Client: Which surface of the target does this nanobody cover?

Consultant: It covers the N-terminal stretch of a DUF2171 domain-containing protein from Novosphingobium ginsenosidimutans, along with neighbouring strands, short helices and loops. All structures and outcomes here are computed rather than measured, reflecting how a prediction rates each variant's interface.

Client: Here is the target: MGGEPGQQGSLGEQIREHMRVVDAEGTQIGTVDSFENDQIKLTRSGSSDGEHHYLPIDRVAGIEGETIRLHETGQSVFGNNGS

And the starting nanobody, numbered sequentially rather than by an antibody scheme: QVQLVESGGGLVQAGGSLRLSCVVSGSGFTFITAGWYRQAPGKQRELVAAINSYDPLFYVDSVKGRFTISKDNAKKTVYLQMNSLKPEDTADYFCNLLARLGTLLQVWGQGTQVTVSS

In silico complex, binder last:
């Protein structure tokens, strides 16, 4: 598992093309296309609606190996929810 | 520059309580998100709770109503209050921090073991 205990690292170096993006409960919601300007761009082929989606870094709970985990679940991962 | 040290784990009887502490060392960083994860032997690591600068963001369903994540900014500490503990809560618990110190950083703690006996 990535993100070994006791480790620290730059997210710009850890977030790479092809990584899985999962919601808080581990359900895959997309695949990383790129990371720029503190946003994760998801591939269109990995999106349920066929569009590139952008996730600001404040949606991320953590990175574990090749997996990026968000802190939200379900449809709210793309929308709205932080007020 | 930024390190996390967890403490507060141990052996406790079912129905008991523990408070985990995650002390953040270092200065000059801007806090983004902290979380507690757990991993039991033979299981995948799971997110237990998450918090931003202001509010809890997530609790996994199995701990809702029993665990509370919180933050003390003055002490630079993130807590997980664990009440009504069950044997199923037995795991290594890991603190995670996302922060900005020039660049965006992720930091993991080394973990603290919680063992709940029946």

What does Q106M do in CDR3?

Consultant: Gln106 touches the target's Leu11 and Ile63 and hydrogen-bonds to the backbones of Gly9 and Ile63. Predicted binding is essentially unchanged, so the starting design remains the incumbent. Methionine trades the Ile63 bond for packing on target Gln14, perhaps an even exchange.

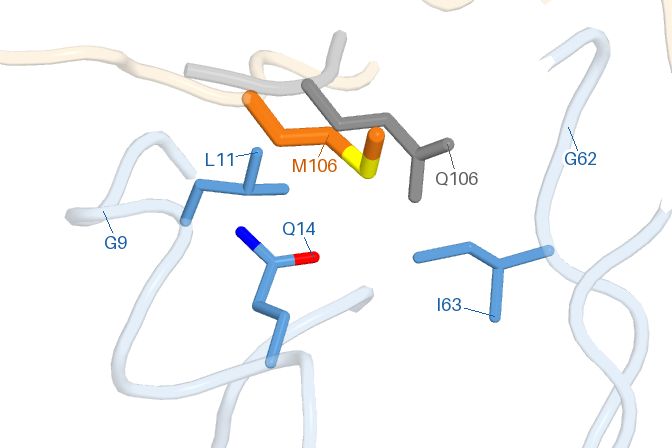
Q106M, old side chain gray and new orange, with target Gly9, Leu11, Gln14 and Ile63 in blue. The close-ups each come from a single predicted structure, whose polar contacts are dashed; only those that persist from model to model count as bonds in the text.

Client: And A50H+L105K?

Consultant: Ala50 in CDR2 grazes target His71, while Leu105 in CDR3 rests on target Gln8. The pair is predicted to destabilize the complex severely. No reliable pose emerges, and neither change can be singled out.

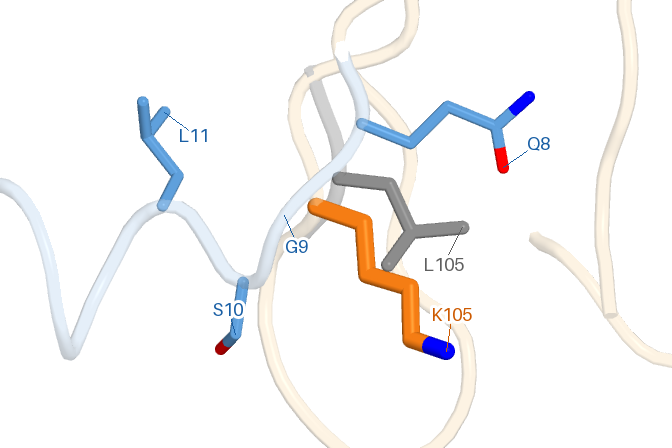
L105K beside target Gln8 through Leu11.

Client: What about F58T?

Consultant: Phe58 in CDR2 lies against the target's Ala24, Glu25 and Thr73. This candidate is predicted to bind far worse. Its placement is uncertain, but threonine is probably too small to replace the ring's packing.

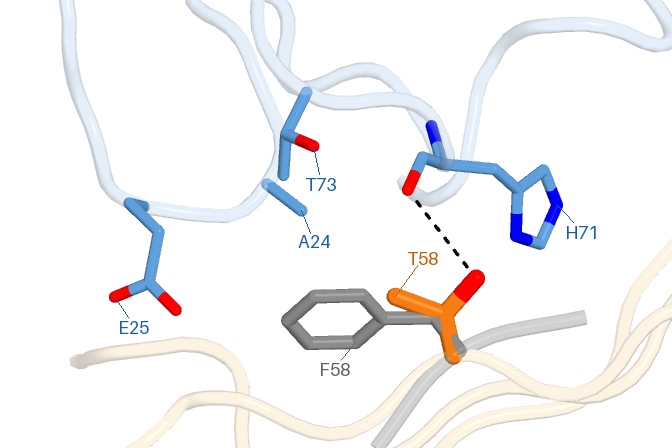
F58T with target Ala24, Glu25 and Thr73.

Client: How does L98E fare?

Consultant: Leu98 in CDR3 meets the target's Leu11, Val60 and Ala61. The predicted effect is strongly negative. There is no dependable pose, though burying a charge in this hydrophobic patch is a likely cost.

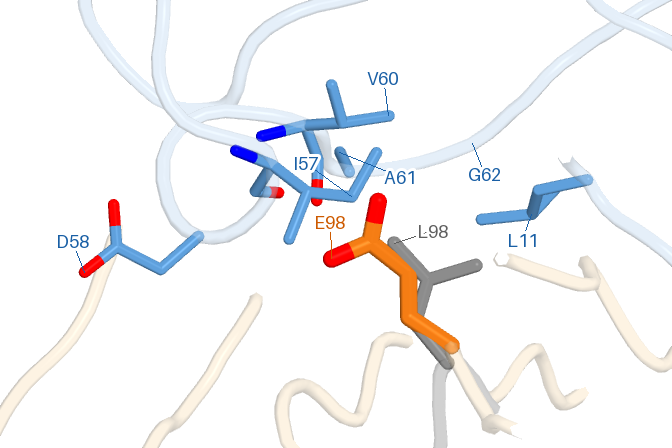
L98E overlaid on the earlier pose, near target Leu11, Val60 and Ala61.

Client: And P56V?

Consultant: Pro56 in CDR2 has no consistent partner on the target. The modelled interface improves, making this the incumbent. Valine packs against target His71 and Glu72, and CDR1 gains contacts with target Ile57, Val60 and Ala61. Removing proline's constraint may let the loops settle closer.

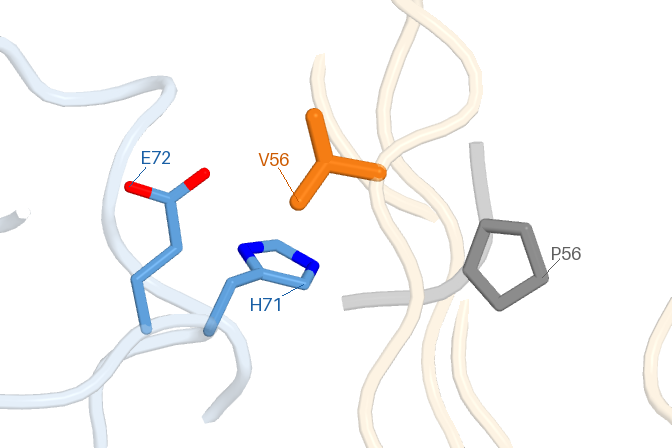
P56V at target His71 and Glu72, with the old binder overlaid on the new pose.

Client: What happens with N52T+F58M?

Consultant: Asn52 in CDR2 bonds to target Asp58's backbone and touches His71; Phe58 now contacts target Ala24, Ala61, Arg69 and His71. The changes are predicted to weaken binding. Methionine keeps the ring's partners, but threonine drops the hydrogen bond, and Val56 leaves target Glu72. Either loss could contribute.

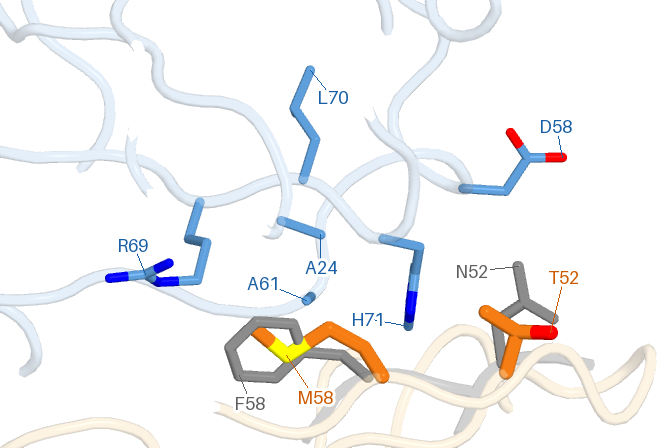
N52T+F58M among target Ala24, Asp58, Arg69 and His71.

Client: And R100E+L104Y, in CDR3?

Consultant: Arg100 forms a salt bridge with target Asp38. Leu104 pairs with target Leu11's backbone and nestles among Leu11, Phe35, Asp38 and Ile57. The modelled interface deteriorates sharply, leaving no trustworthy pose. Glutamate may repel Asp38, and tyrosine may crowd its site.

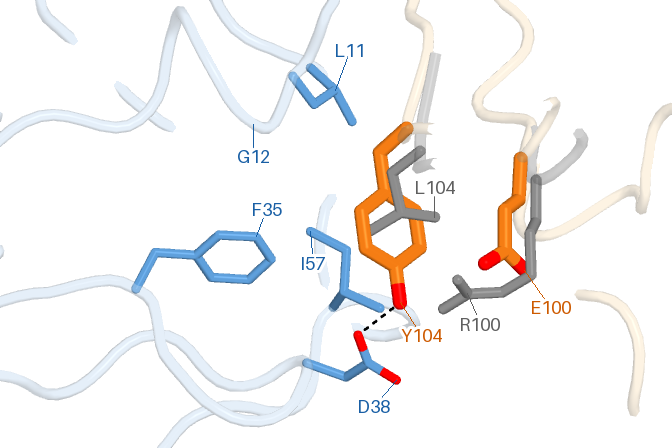
R100E+L104Y with target Leu11, Phe35, Asp38 and Ile57.

Client: What about T33N+R100E?

Consultant: Thr33 in CDR1 bonds to target Val60's backbone and touches Ala61; Arg100 has its salt bridge. This candidate is predicted to bind much worse and cannot be placed reliably. Suspicion falls on the recurring glutamate, although it is not isolated.

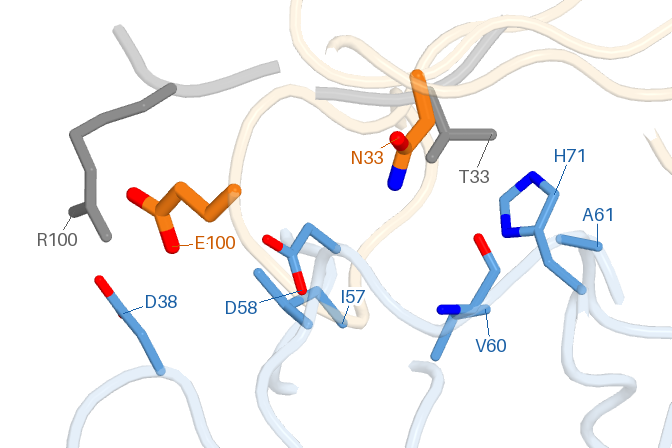
T33N+R100E overlaid on the earlier pose, near target Asp38, Val60 and Ala61.

Client: And T33N+Q106M?

Consultant: Thr33 sits as before, while Gln106 now bonds to the backbones of target Gly2 and Gly9. The pair is predicted to stabilize the complex, and both changes carry forward. Asn33 hydrogen-bonds to target His71 and the Ala61 backbone; Met106 keeps the Gly9 bond and packs against target Leu11 and Ile63. Methionine alone is neutral in the starting design, so the gain may depend on asparagine or the combination.

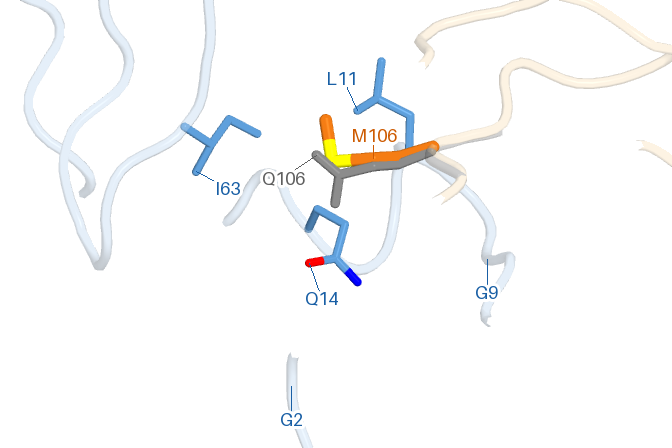
Q106M with target Gly2, Gly9, Leu11 and Ile63.

Client: How about F58H+M106N?

Consultant: Phe58 covers target Ala24, Ala61 and Arg69, and Met106 covers target Leu11 and Ile63. The predicted effect is heavily negative. The pose is unresolved, but both replacements are more polar and plausibly sacrifice hydrophobic packing.

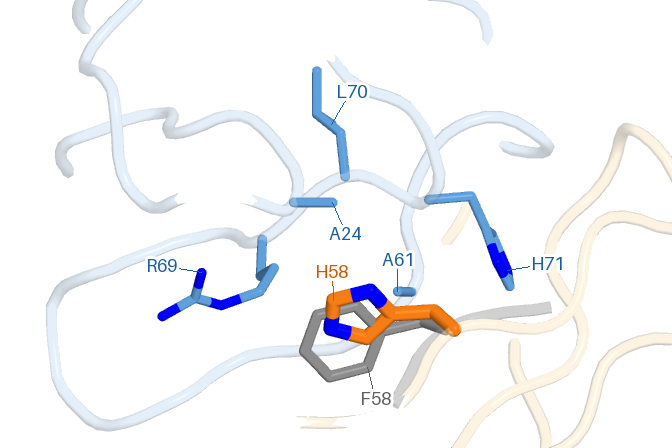
F58H overlaid on the earlier pose, near target Ala24, Ala61 and Arg69.

Client: And Y54L+L105D?

Consultant: Tyr54 in CDR2 leans on target Asp58, while Leu105 skims target Gln8 through Leu11. These changes are predicted to weaken binding greatly, with no convincing pose. Aspartate favours strands poorly and might disturb the backbone pairing on either side, though the tyrosine's loss could contribute.

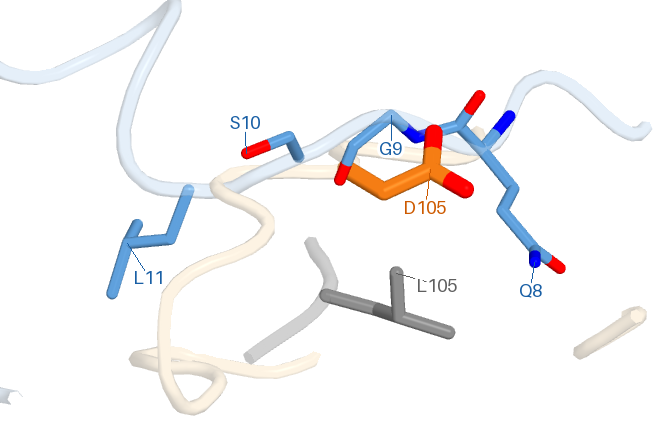
L105D overlaid on the earlier pose, along target Gln8 through Leu11.

Client: What does V56L+M106N do?

Consultant: Val56 contacts target His71 and Glu72; Met106 still lies on target Leu11 and Ile63. The modelled interface deteriorates badly, and the placement is unreliable. Both candidates carrying Asn106 suffer, suggesting it is too short and polar where glutamine and methionine fit.

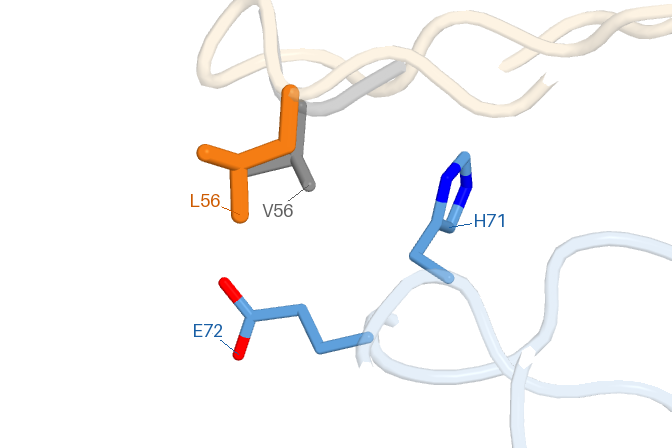
V56L overlaid on the earlier pose, beside target His71 and Glu72.

Client: And L105M?

Consultant: Leu105 only brushes the target. Predicted binding holds level, and the incumbent stays. Methionine packs along target Gln8, Gly9 and Ser10, but other CDR3 residues lose contacts with target Leu11, Phe35 and Ile57, possibly cancelling the gain.

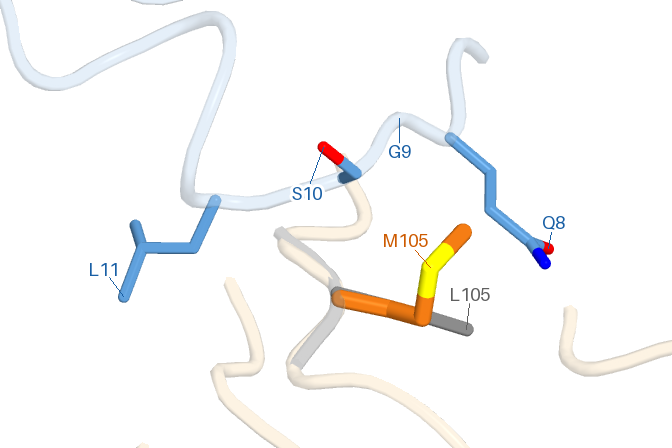
L105M along target Gln8 through Leu11.

Client: What about Y54G+V56W?

Consultant: Tyr54 touches target Asp58, and Val56 target His71 and Glu72. The predicted effect is neutral, so neither is kept. Glycine loses its contact, while tryptophan reaches target Arg59, His71 and Thr73, and nearby binder backbone bonds to target Glu72. Those gains may compensate.

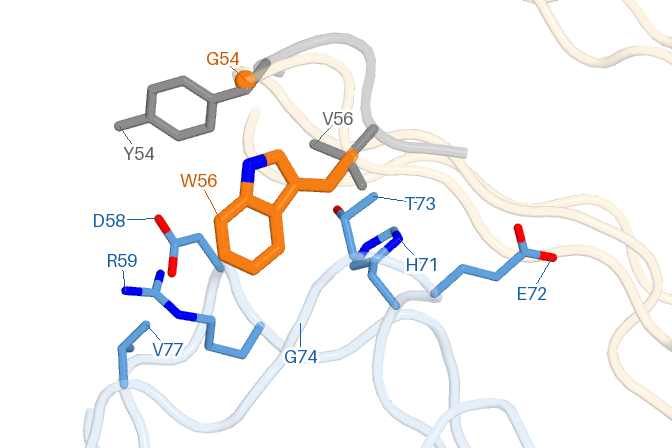
Y54G+V56W with target Asp58, Arg59, His71 and Thr73.

Client: And L98I+L104P?

Consultant: Both leucines contact target Leu11 and Ile57, and Leu104 also pairs with Leu11's backbone. This candidate is predicted to destabilize the complex drastically. No firm pose is available, but proline lacks an amide hydrogen and could break that pairing.

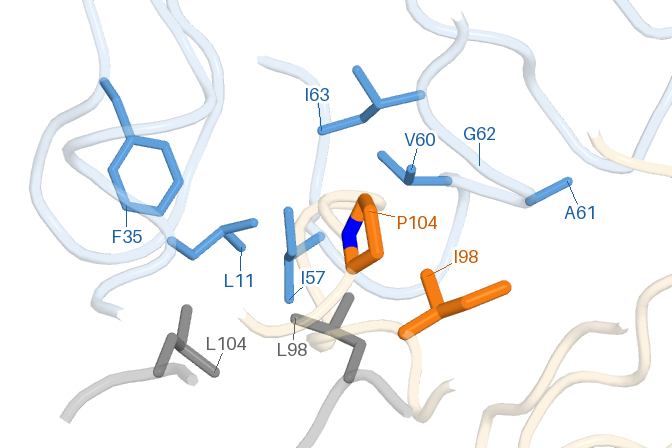
L98I+L104P overlaid on the earlier pose, near target Leu11, Phe35 and Ile57.

Client: How does N52H+Y54F fare?

Consultant: Asn52 bonds to target Asp58's backbone, and Tyr54 rests on the same residue. The pair is predicted to bind far worse. Histidine keeps the bond, but Phe54 makes no lasting contact, and binder Ile32 and Val56 lose interactions. The bulkier histidine may shift the loops, though the contacts hardly explain so large a drop.

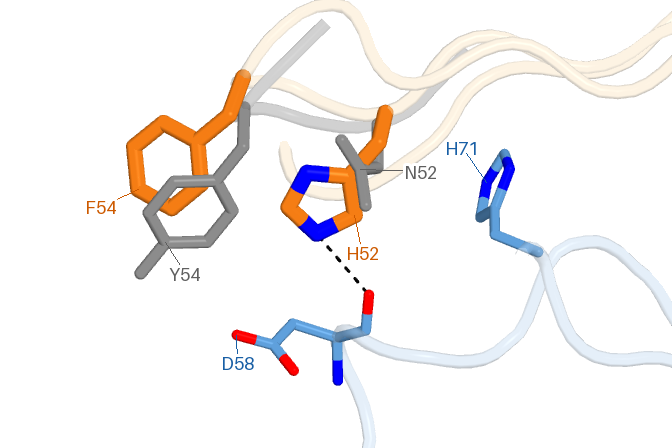
N52H+Y54F beside target Asp58 and His71.

Client: And L98I+L105I?

Consultant: Leu98 touches target Leu11 and Ile57, while Leu105 makes only glancing contact. The changes are predicted to strengthen binding, giving a new incumbent. Ile98 retains Leu11, Ile105 meets target Gln8, and framework Arg45 and Trp108 gain target Pro5 and Gly2, respectively. Beta-branched side chains may steady CDR3's extended backbone, but neither change is isolated.

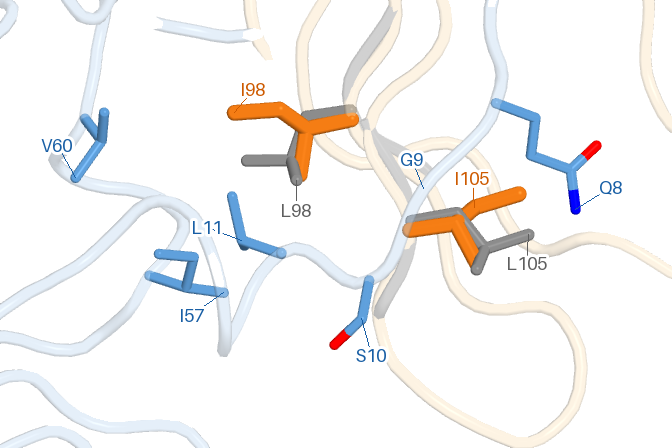
L98I+L105I with target Gln8, Leu11 and Ile57.

Client: What about L57Y+R100Y?

Consultant: Leu57 in CDR2 grazes target His71, and Arg100 pairs with target Asp38. The modelled interface rates about the same, so the incumbent stands. Each tyrosine only brushes the old partner. The salt bridge thus looks dispensable, which fits repulsion as the trouble with glutamate.

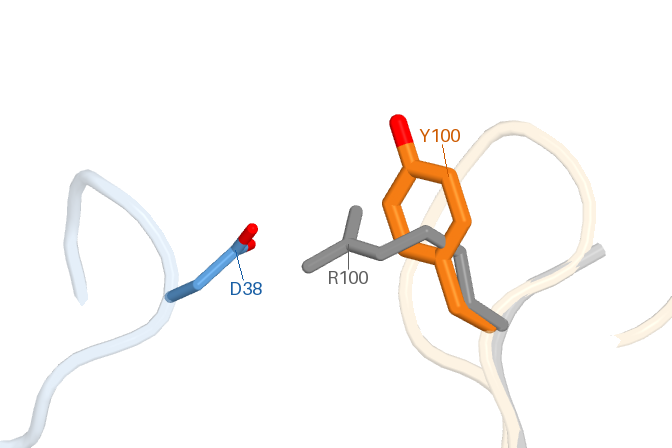
R100Y beside target Asp38.

Client: Which design comes out best overall?

Consultant: It carries T33N+P56V+L98I+L105I+Q106M and is predicted to bind far better than the start, with a confidently modelled interface: QVQLVESGGGLVQAGGSLRLSCVVSGSGFTFINAGWYRQAPGKQRELVAAINSYDVLFYVDSVKGRFTISKDNAKKTVYLQMNSLKPEDTADYFCNLIARLGTLIMVWGQGTQVTVSS

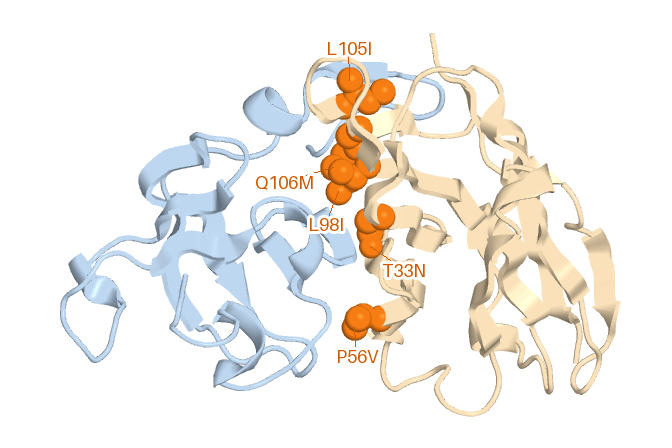
The final complex, target pale blue and binder pale orange, with changed side chains as orange spheres.

Client: So what does this target want from a binder?

Consultant: The predictions favour backbone pairing from binder positions 104, 106, 108 and 109 to the target's N-terminal stretch, with hydrophobic Ile98, Leu104 and Met106 around target Leu11, and Ile105 against target Gln8. Near target His71, they favour hydrogen-bonding asparagines at binder positions 33 and 52, valine at 56 and phenylalanine at 58. Position 100 accepts arginine or tyrosine.

They disfavour glutamate at binder position 98 and threonine at 58. Less certainly, because these changes come paired with others, they argue against acids at 100 or 105, proline or tyrosine at 104, asparagine at 106, and replacing Asn52.